Researcher: This site on a mycobacterial ESAT-6-like protein is a long, largely hydrophobic helical face, broken by glycines and dotted with charges. How does a binder cover it while accommodating its polar groups?

The target sequence is: MVVTSAENDAGGRSLQIIPERVDSLAGEIGAATAQFGNALRGVDDEVRNLLGTGWQGTPGSQFHDAFVEWHNGASKVVSGMTELVEALRTAAQSFHNADQPR

The starting minibinder is: SDEEEIERLEKLIERIEEHEEILDKMKDLLEEMMEELEEMEEEEEEDSDELIKLIKKAIEIVKDQKEELKNFKKVSKKLLKVLKEEIAKKKKNQ

This is the structural model for those sequences.
Amino acid sequence: MVVTSAENDAGGRSLQIIPERVDSLAGEIGAATAQFGNALRGVDDEVRNLLGTGWQGTPGSQFHDAFVEWHNGASKVVSGMTELVEALRTAAQSFHNADQPR
Amino acid sequence: SDEEEIERLEKLIERIEEHEEILDKMKDLLEEMMEELEEMEEEEEEDSDELIKLIKKAIEIVKDQKEELKNFKKVSKKLLKVLKEEIAKKKKNQ
């Protein structure tokens, strides 16, 4: 059946949906996402130290509001980038799904 | 103390600037990926379209975060300036 030549999805076709350069870029995006997550924790720690000093008043309120908005956006970046990296890995792995399971 | 708060704010601003650099790198990588996938789209239409949609969504999220981070940096610098001016006033009054 045509499925038998499909073992060949990986071997019988020279065209790849995700070429090696795209796979390399996906790795770099993953590394940058990890860096972003570490930097997010660093900023979060510094802000918590500042808020722990009891900083109050209008300047403190504006600072807190800006921090909250930043933190929400940072969480979206982590989630969205992680989702993208997984989608890219899945696309690359579906190219290799013709590999025989043990 | 006021001096410790100044040091913490200066350190925070440095970390924000590091964050901005990472976001710039992310945006550059996402744009490179989109160019690669658009070249493939002429031959591999359906799969590339879904990935391109995800990349465009990621780029918008990164751009939004860059704007929020720019505002956070601006507010942090304003707070730092206010604190430094208050310390200078205290020293002059002594």
């Amino acid at each position: 059946m045509v499925v038998t030549s499909a073992e060949n999805d990986a071997g019988g076709r020279s065209l790849q949906i995700i070429p090696e350069r795209v796979d390399s870029l996906a790795g770099e995006i993953g590394a940058a996402t990890a860096q972003f997550g570490n930097a997010l924790r660093g900023v979060d720690d510094e802000v918590r130290n500042l808020l722990g000093t009891g900083w109050q008043g209008t300047p403190g309120s504006q600072f807190h509001d800006a921090f909250v908005e930043w933190h929400n956006g940072a969480s979206k970046v982590v989630s969205g980038m992680t989702e993208l990296v997984e989608a890219l890995r899945t696309a690359a792995q579906s190219f290799h799904n013709a590999d025989q399971p043990r | 103390s006021d001096e410790e708060e100044i040091e913490r704010l200066e350190k925070l601003i440095e970390r924000i600037e590091e964050h901005e650099e990472i976001l710039d790198k992310m945006k550059d990588l996402l744009e490179e990926m989109m160019e690669e996938l658009e070249e493939m789209e002429e031959e591999e239409e359906e799969d590339s379209d879904e990935l391109i949609k995800l990349i465009k969504k990621a780029i918008e999220i990164v751009k939004d975060q860059k704007e929020e981070l720019k505002n956070f940096k601006k507010v942090s610098k304003k707070l730092l300036k206010v604190l430094k001016e208050e310390i200078a006033k205290k020293k002059k009054n002594q």

Modeller: It lays two helices along that face. Every structure and outcome here is a prediction, with no measurement behind it. Changes always refer to the binder, and each mutant is built from and compared with the incumbent, the best design so far.

Researcher: What does Gln65→Asn do?

Modeller: It is expected to enhance affinity, and this mutant becomes the incumbent. In the binder's second helix, glutamine hydrogen-bonds to the backbone of target Trp70 and Ala74. Asparagine keeps the Trp70 bond and still rests against target Gly73, Ala74 and Val77, while binder Glu68 gains contact with Trp70. The shorter amide may let the helices sit together more comfortably.

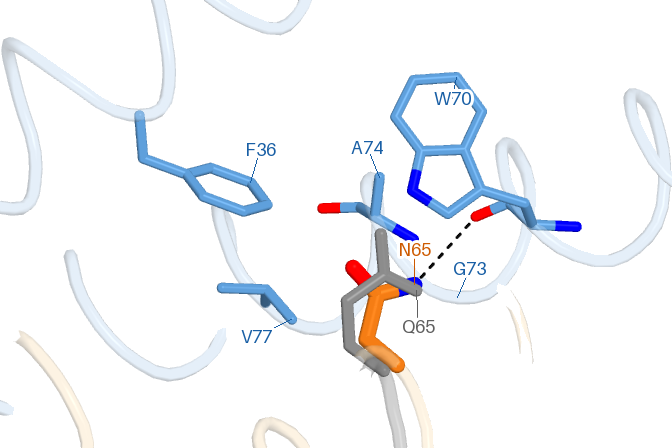
Gln65→Asn near target Trp70, Gly73 and Ala74, with the old side chain gray, the new one orange and target residues blue. The close-ups each come from a single predicted structure, whose polar contacts are dashed; only those that persist from model to model count as bonds in the text.

Researcher: And Glu5→Asp, Leu29→Gly and Asn71→Ser?

Modeller: They are expected to reduce affinity sharply. In the first helix, Asp5 keeps a hydrogen bond to target Trp55 but loses that to Thr53. Leucine's contact with target Glu28 and Ile29 dwindles to Gly29 grazing Ile29, and Ser71 loses a faint contact with target Ala66. Glycine could cost both buried surface and helix stability, though its share is not isolated.

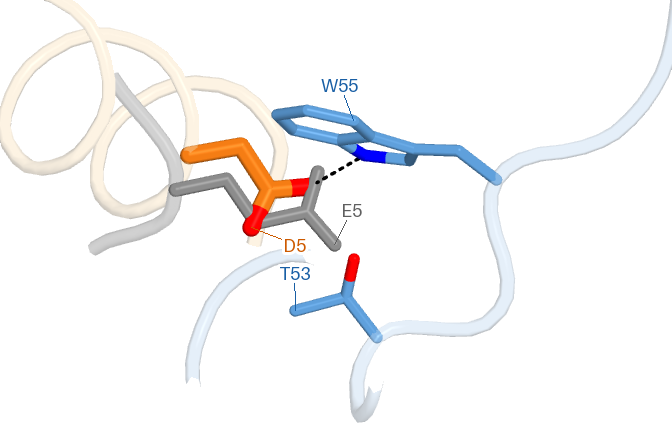
Glu5→Asp beside target Thr53 and Trp55.

Researcher: What about Leu12→Ile, Ile55→Val and Phe72→Lys?

Modeller: A large reduction in affinity is expected. Phe72, in the second helix, sits among target Val47, Phe63, Ala66, Phe67 and Trp70. Lysine retains only Ala66 and Trp70, adding a salt bridge to target Glu69. Ile12 trades target Val43 and Leu50 for Phe67, and Val55 still meets target Leu84. Lost aromatic packing plausibly outweighs the new charge pair.

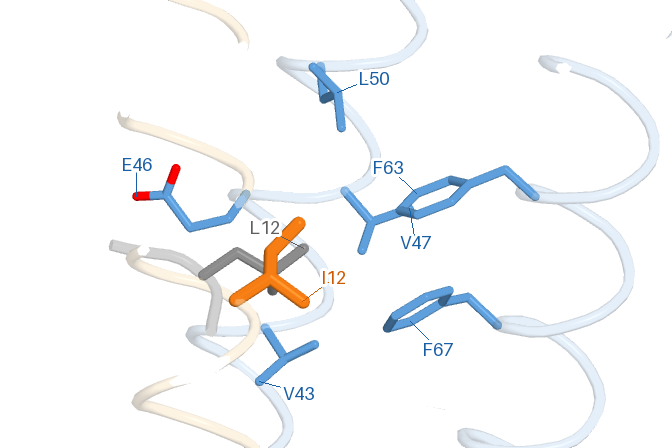
Leu12→Ile among target Val43, Val47, Leu50, Phe63 and Phe67.

Researcher: How do Glu5→Ile, Glu36→Pro and Leu51→Phe fare?

Modeller: This mutant is expected to reduce affinity greatly. Ile5 gives up the hydrogen bonds to target Thr53 and Trp55. Pro36 loses the salt bridge to target Arg21, although binder Glu35 takes it over, and proline may distort the first helix. Phe51 adds target Ala91 to its contacts with Ala87 and Leu88, without rescuing the combination.

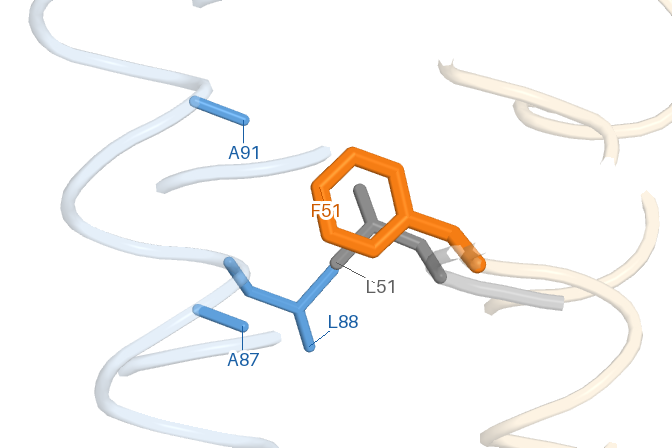
Leu51→Phe beside target Ala87, Leu88 and Ala91.

Researcher: And Glu5→Arg, Leu30→Lys and Leu79→Phe?

Modeller: Expected affinity is much reduced. Arg5 only brushes the target around Thr53 and Trp55, where glutamate forms hydrogen bonds. Lys30 brings a charge to leucine's place against hydrophobic target Met81. Phe79 keeps target Trp55 and Pro59 but loses Phe63. Any of these could contribute.

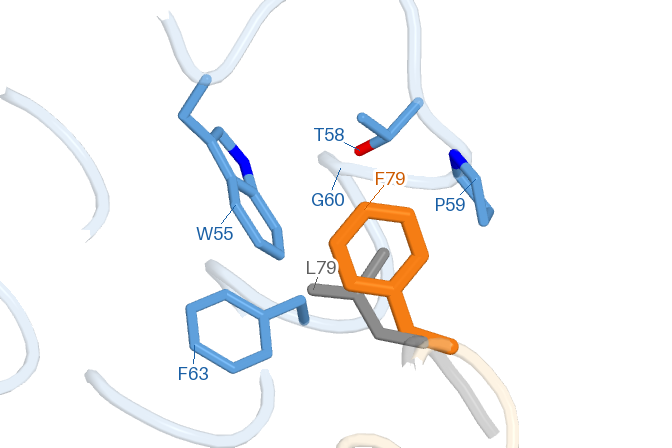
Leu79→Phe near target Trp55, Pro59 and Phe63.

Researcher: What follows from Leu29→Tyr, Ile55→Leu and Lys78→Tyr?

Modeller: Affinity is expected to stay about level, so the incumbent stands. Tyr29 gains a hydrogen bond to target Glu28 but leaves Ile29, which binder Leu30 picks up. Leu55 stays against target Leu84, and Tyr78 reaches target Pro59 where lysine has no steady partner. The gains and losses may cancel.

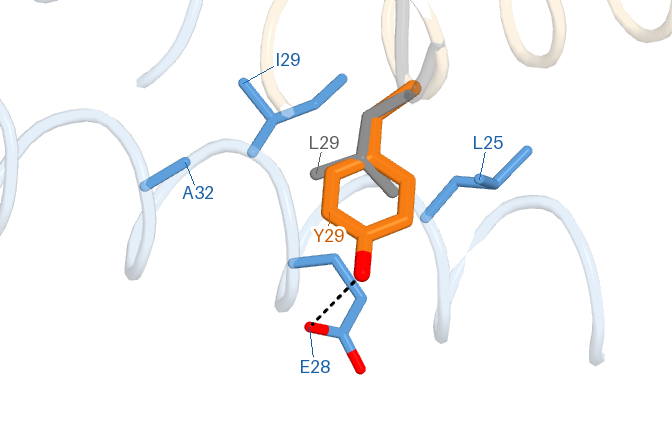
Leu29→Tyr beside target Glu28 and Ile29.

Researcher: And Arg8→His, Ile61→Leu and Val75→Asn?

Modeller: Together they are expected to enhance affinity, and all three join Asn65 in the incumbent. His8, in the first helix, keeps target Leu50 and adds a hydrogen bond to Glu46, which loses its salt bridge to binder Lys11. In the second helix, Leu61 retains target Lys76 and Val77, while Asn75 keeps target Gln62 and Ala66 but leaves Phe63. Binder Leu54 now meets target Leu84, and binder Lys57 pairs with target Glu83. The helix may be better seated, but no single change can be credited.

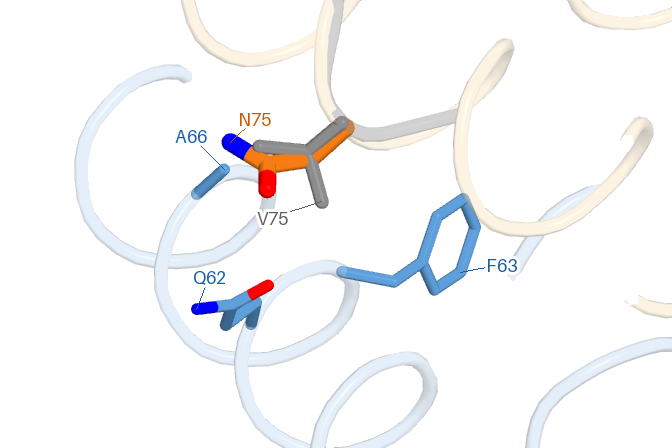
Val75→Asn near target Gln62, Phe63 and Ala66.

Researcher: What about His8→Asn, Glu32→Ile and Asn65→Phe?

Modeller: These are expected to reduce affinity steeply. Asn8 loses the hydrogen bond to target Glu46, while Ile32 keeps target Leu25. Phe65 reaches target Phe36 but cannot bond to the Trp70 backbone, and binder Leu61 and Glu68 lose contacts nearby. A bulky ring opposite target Gly73 may wedge the helices apart.

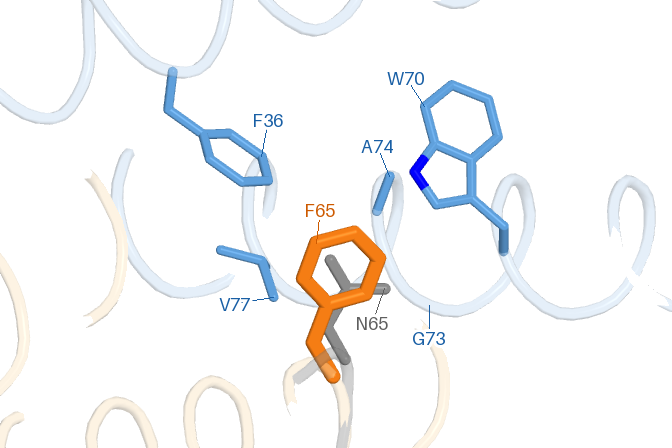
Asn65→Phe among target Phe36, Trp70, Gly73 and Val77.

Researcher: How about Arg15→Lys, Leu69→Ser and Lys91→Glu?

Modeller: Little difference in affinity is expected, and none is kept. Lys15 stays near target Gly42 and Glu46 without arginine's salt bridge, Ser69 retains just a trace of leucine's contact with target Trp70, and position 91 has no steady partner either way. Those lost interactions appear dispensable here.

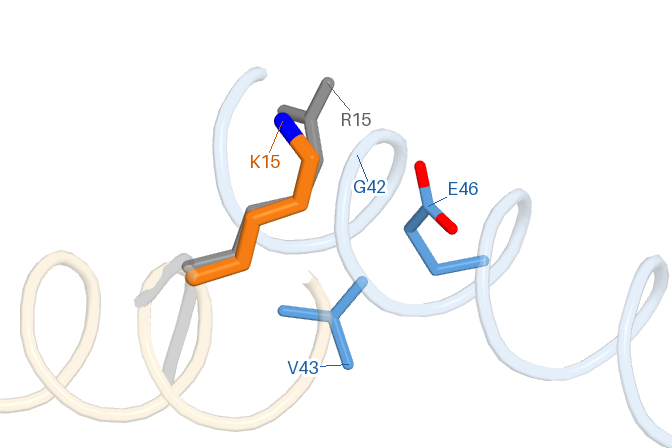
Arg15→Lys near target Gly42, Val43 and Glu46.

Researcher: And Glu5→Ser, Arg15→Met and Leu54→Met?

Modeller: Predicted affinity holds roughly steady, leaving the incumbent in place. Ser5 hydrogen-bonds to target Thr53 instead of Trp55. Met15 exchanges the salt bridge to target Glu46 for packing that extends to Val43. Met54 adds target Ala87, while binder Lys57 loses its pairing with target Glu83. Added nonpolar contact may offset the lost charge pairs.

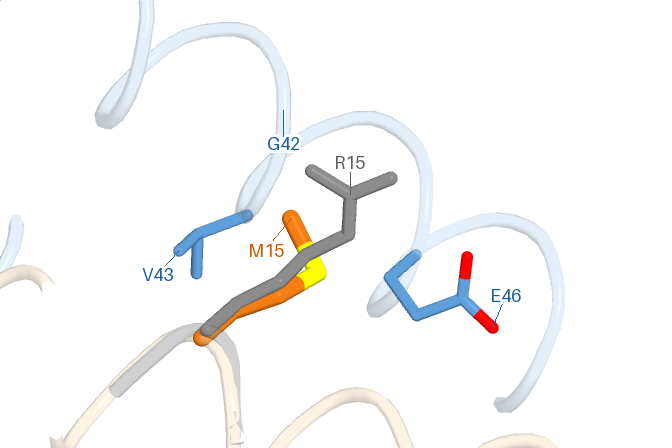
Arg15→Met near target Gly42, Val43 and Glu46.

Researcher: What do Glu45→Asn, Asn65→Gln and Phe72→Arg do?

Modeller: They are expected to reduce affinity by a wide margin. Asn45, in the binder's loop, gains target Phe95. Gln65 keeps the backbone bond to target Trp70 but reverses an earlier favorable change. Arg72 loses target Phe63 and Phe67, as lysine does, again suggesting that a charged chain substitutes poorly for the ring.

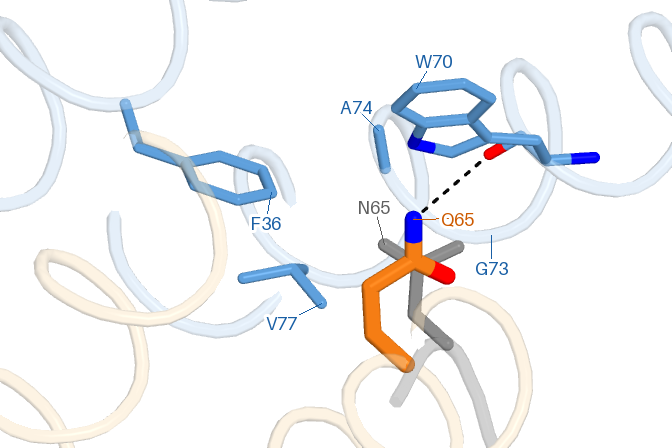
Asn65→Gln near target Trp70, Gly73, Ala74 and Val77.

Researcher: And His19→Phe, Glu36→Leu and Asn75→Gln?

Modeller: Expected affinity is about the same, so the incumbent remains. Phe19 meets the same target residues as histidine: Phe36, Ala39, Leu40 and Trp70. Leu36 loses the salt bridge to target Arg21 but adds Val22, perhaps an even trade. Gln75 preserves contact with target Gln62 and Ala66.

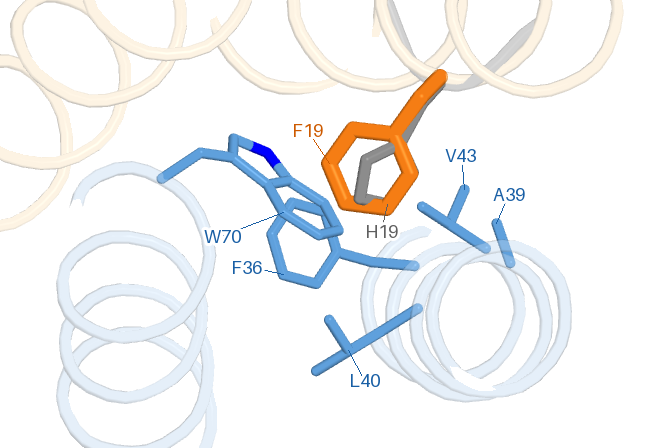
His19→Phe among target Phe36, Ala39, Leu40 and Trp70.

Researcher: What about Glu44→Met?

Modeller: No clear shift in affinity is expected, and it is not kept. This loop position goes from no steady partner to touching target Pro19. Contact from a potentially mobile loop may be worth little.

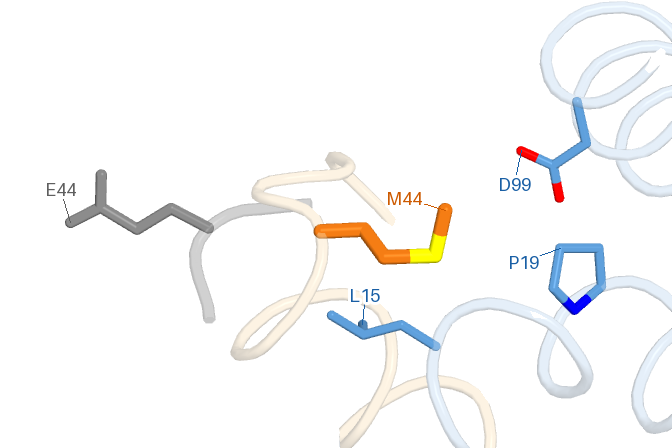
Glu44→Met near target Pro19, with the old binder laid onto the new pose.

Researcher: And Leu9→Ala?

Modeller: Affinity is expected to be much the same, and leucine stays. Early in the first helix, alanine keeps target Leu50 but no longer reaches Trp55, and binder Glu5 also loses its packing there. Bulk at this end of the interface seems optional for position 9.

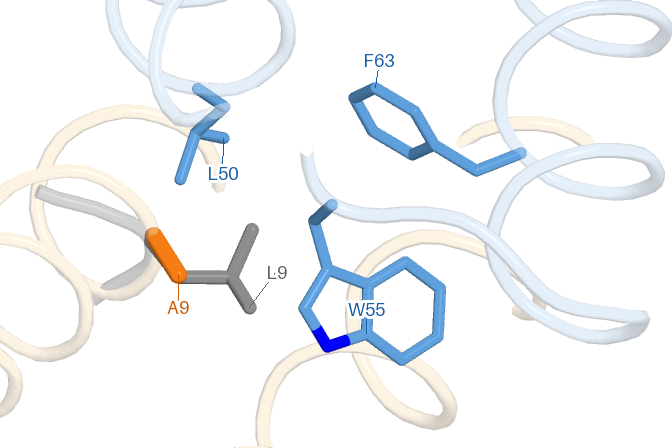
Leu9→Ala near target Leu50, Trp55 and Phe63.

Researcher: What does His19→Phe do alone?

Modeller: It leaves predicted affinity about even, and the incumbent keeps histidine. Both rings, midway along the first helix, lie against target Phe36, Ala39, Leu40 and Trp70, suggesting that shape matters more here than polarity.

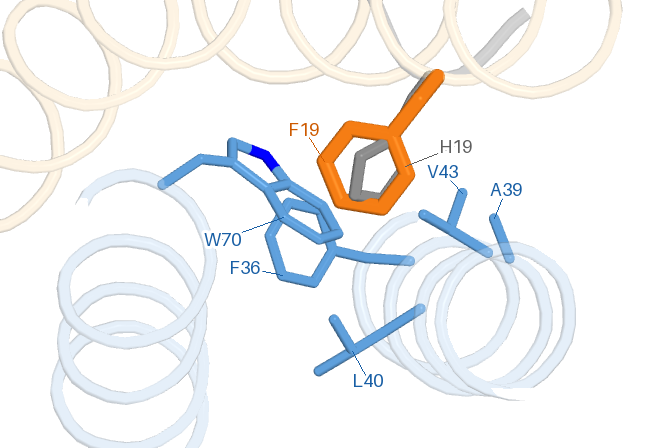
His19→Phe beside target Phe36, Leu40 and Trp70.

Researcher: And Ile55→Val alone?

Modeller: Essentially unchanged affinity is expected, so isoleucine stays. Valine is a carbon smaller yet still meets target Leu84. This points toward Leu12→Ile or Phe72→Lys as the source of the earlier loss, although the incumbent now differs.

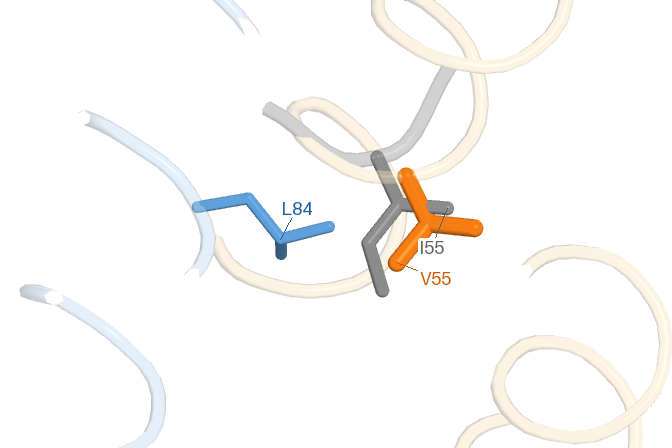
Ile55→Val beside target Leu84.

Researcher: How does Leu83→Met fare?

Modeller: It is expected to roughly match the incumbent's affinity and is not adopted. Late in the second helix, either side chain rests against target Trp55, apparently supplying similar hydrophobic cover.

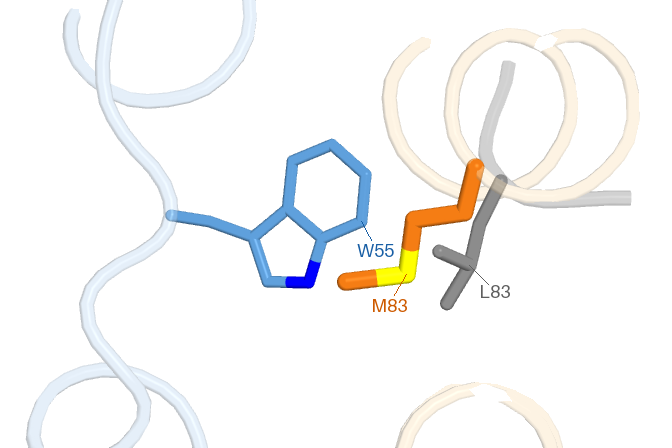
Leu83→Met beside target Trp55.

Researcher: And Glu45→Gly?

Modeller: Predicted affinity hardly moves, and glutamate stays. Neither residue makes steady contact with the target from this loop position, which probably explains the indifference.

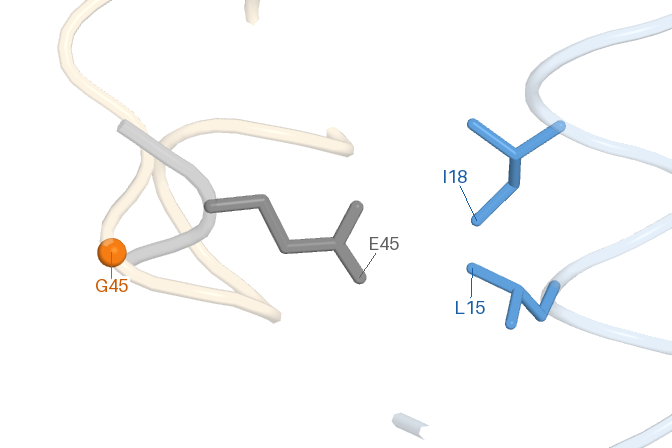
Glu45→Gly shown with target Leu15 and Ile18.

Researcher: Which design is best overall?

Modeller: The incumbent carrying Arg8→His, Ile61→Leu, Gln65→Asn and Val75→Asn. Together these are expected to enhance affinity greatly over the start, and the interface is modelled with confidence.

Its sequence is: SDEEEIEHLEKLIERIEEHEEILDKMKDLLEEMMEELEEMEEEEEEDSDELIKLIKKAIELVKDNKEELKNFKKNSKKLLKVLKEEIAKKKKNQ

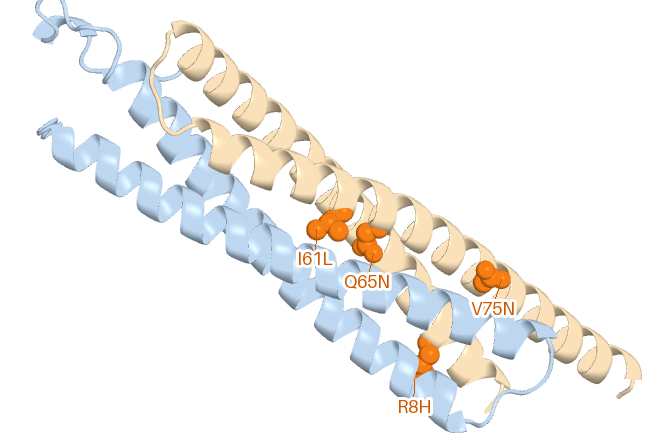
The whole final complex, with the target pale blue, the binder pale orange and side chains that differ from the start as orange spheres.

Researcher: What does this target want from a binder?

Modeller: The predictions favor a long hydrophobic face on two intact helices. Binder Leu12, Phe72 and Leu79 surround target Phe63, while binder Met26, Leu29, Leu30, Met33 and Leu51 cover the stretch toward target Ile29, Met81 and Leu88. The clearest preference is the short amide of Asn65, bonded to the backbone of target Trp70. His8, Leu61 and Asn75 are favored as a set. A ring at binder position 72 and a hydrogen-bonding residue at 5 also look useful, though that evidence comes from combined changes.

With the same caveat, the predictions disfavor positive charge at binder positions 30 and 72, a bulky ring at 65, and glycine or proline within the first helix. They tolerate histidine or phenylalanine at 19, alanine at 9 and similar hydrophobic side chains at 55 and 83, and they offer no reward for the loop changes tried at 44 and 45.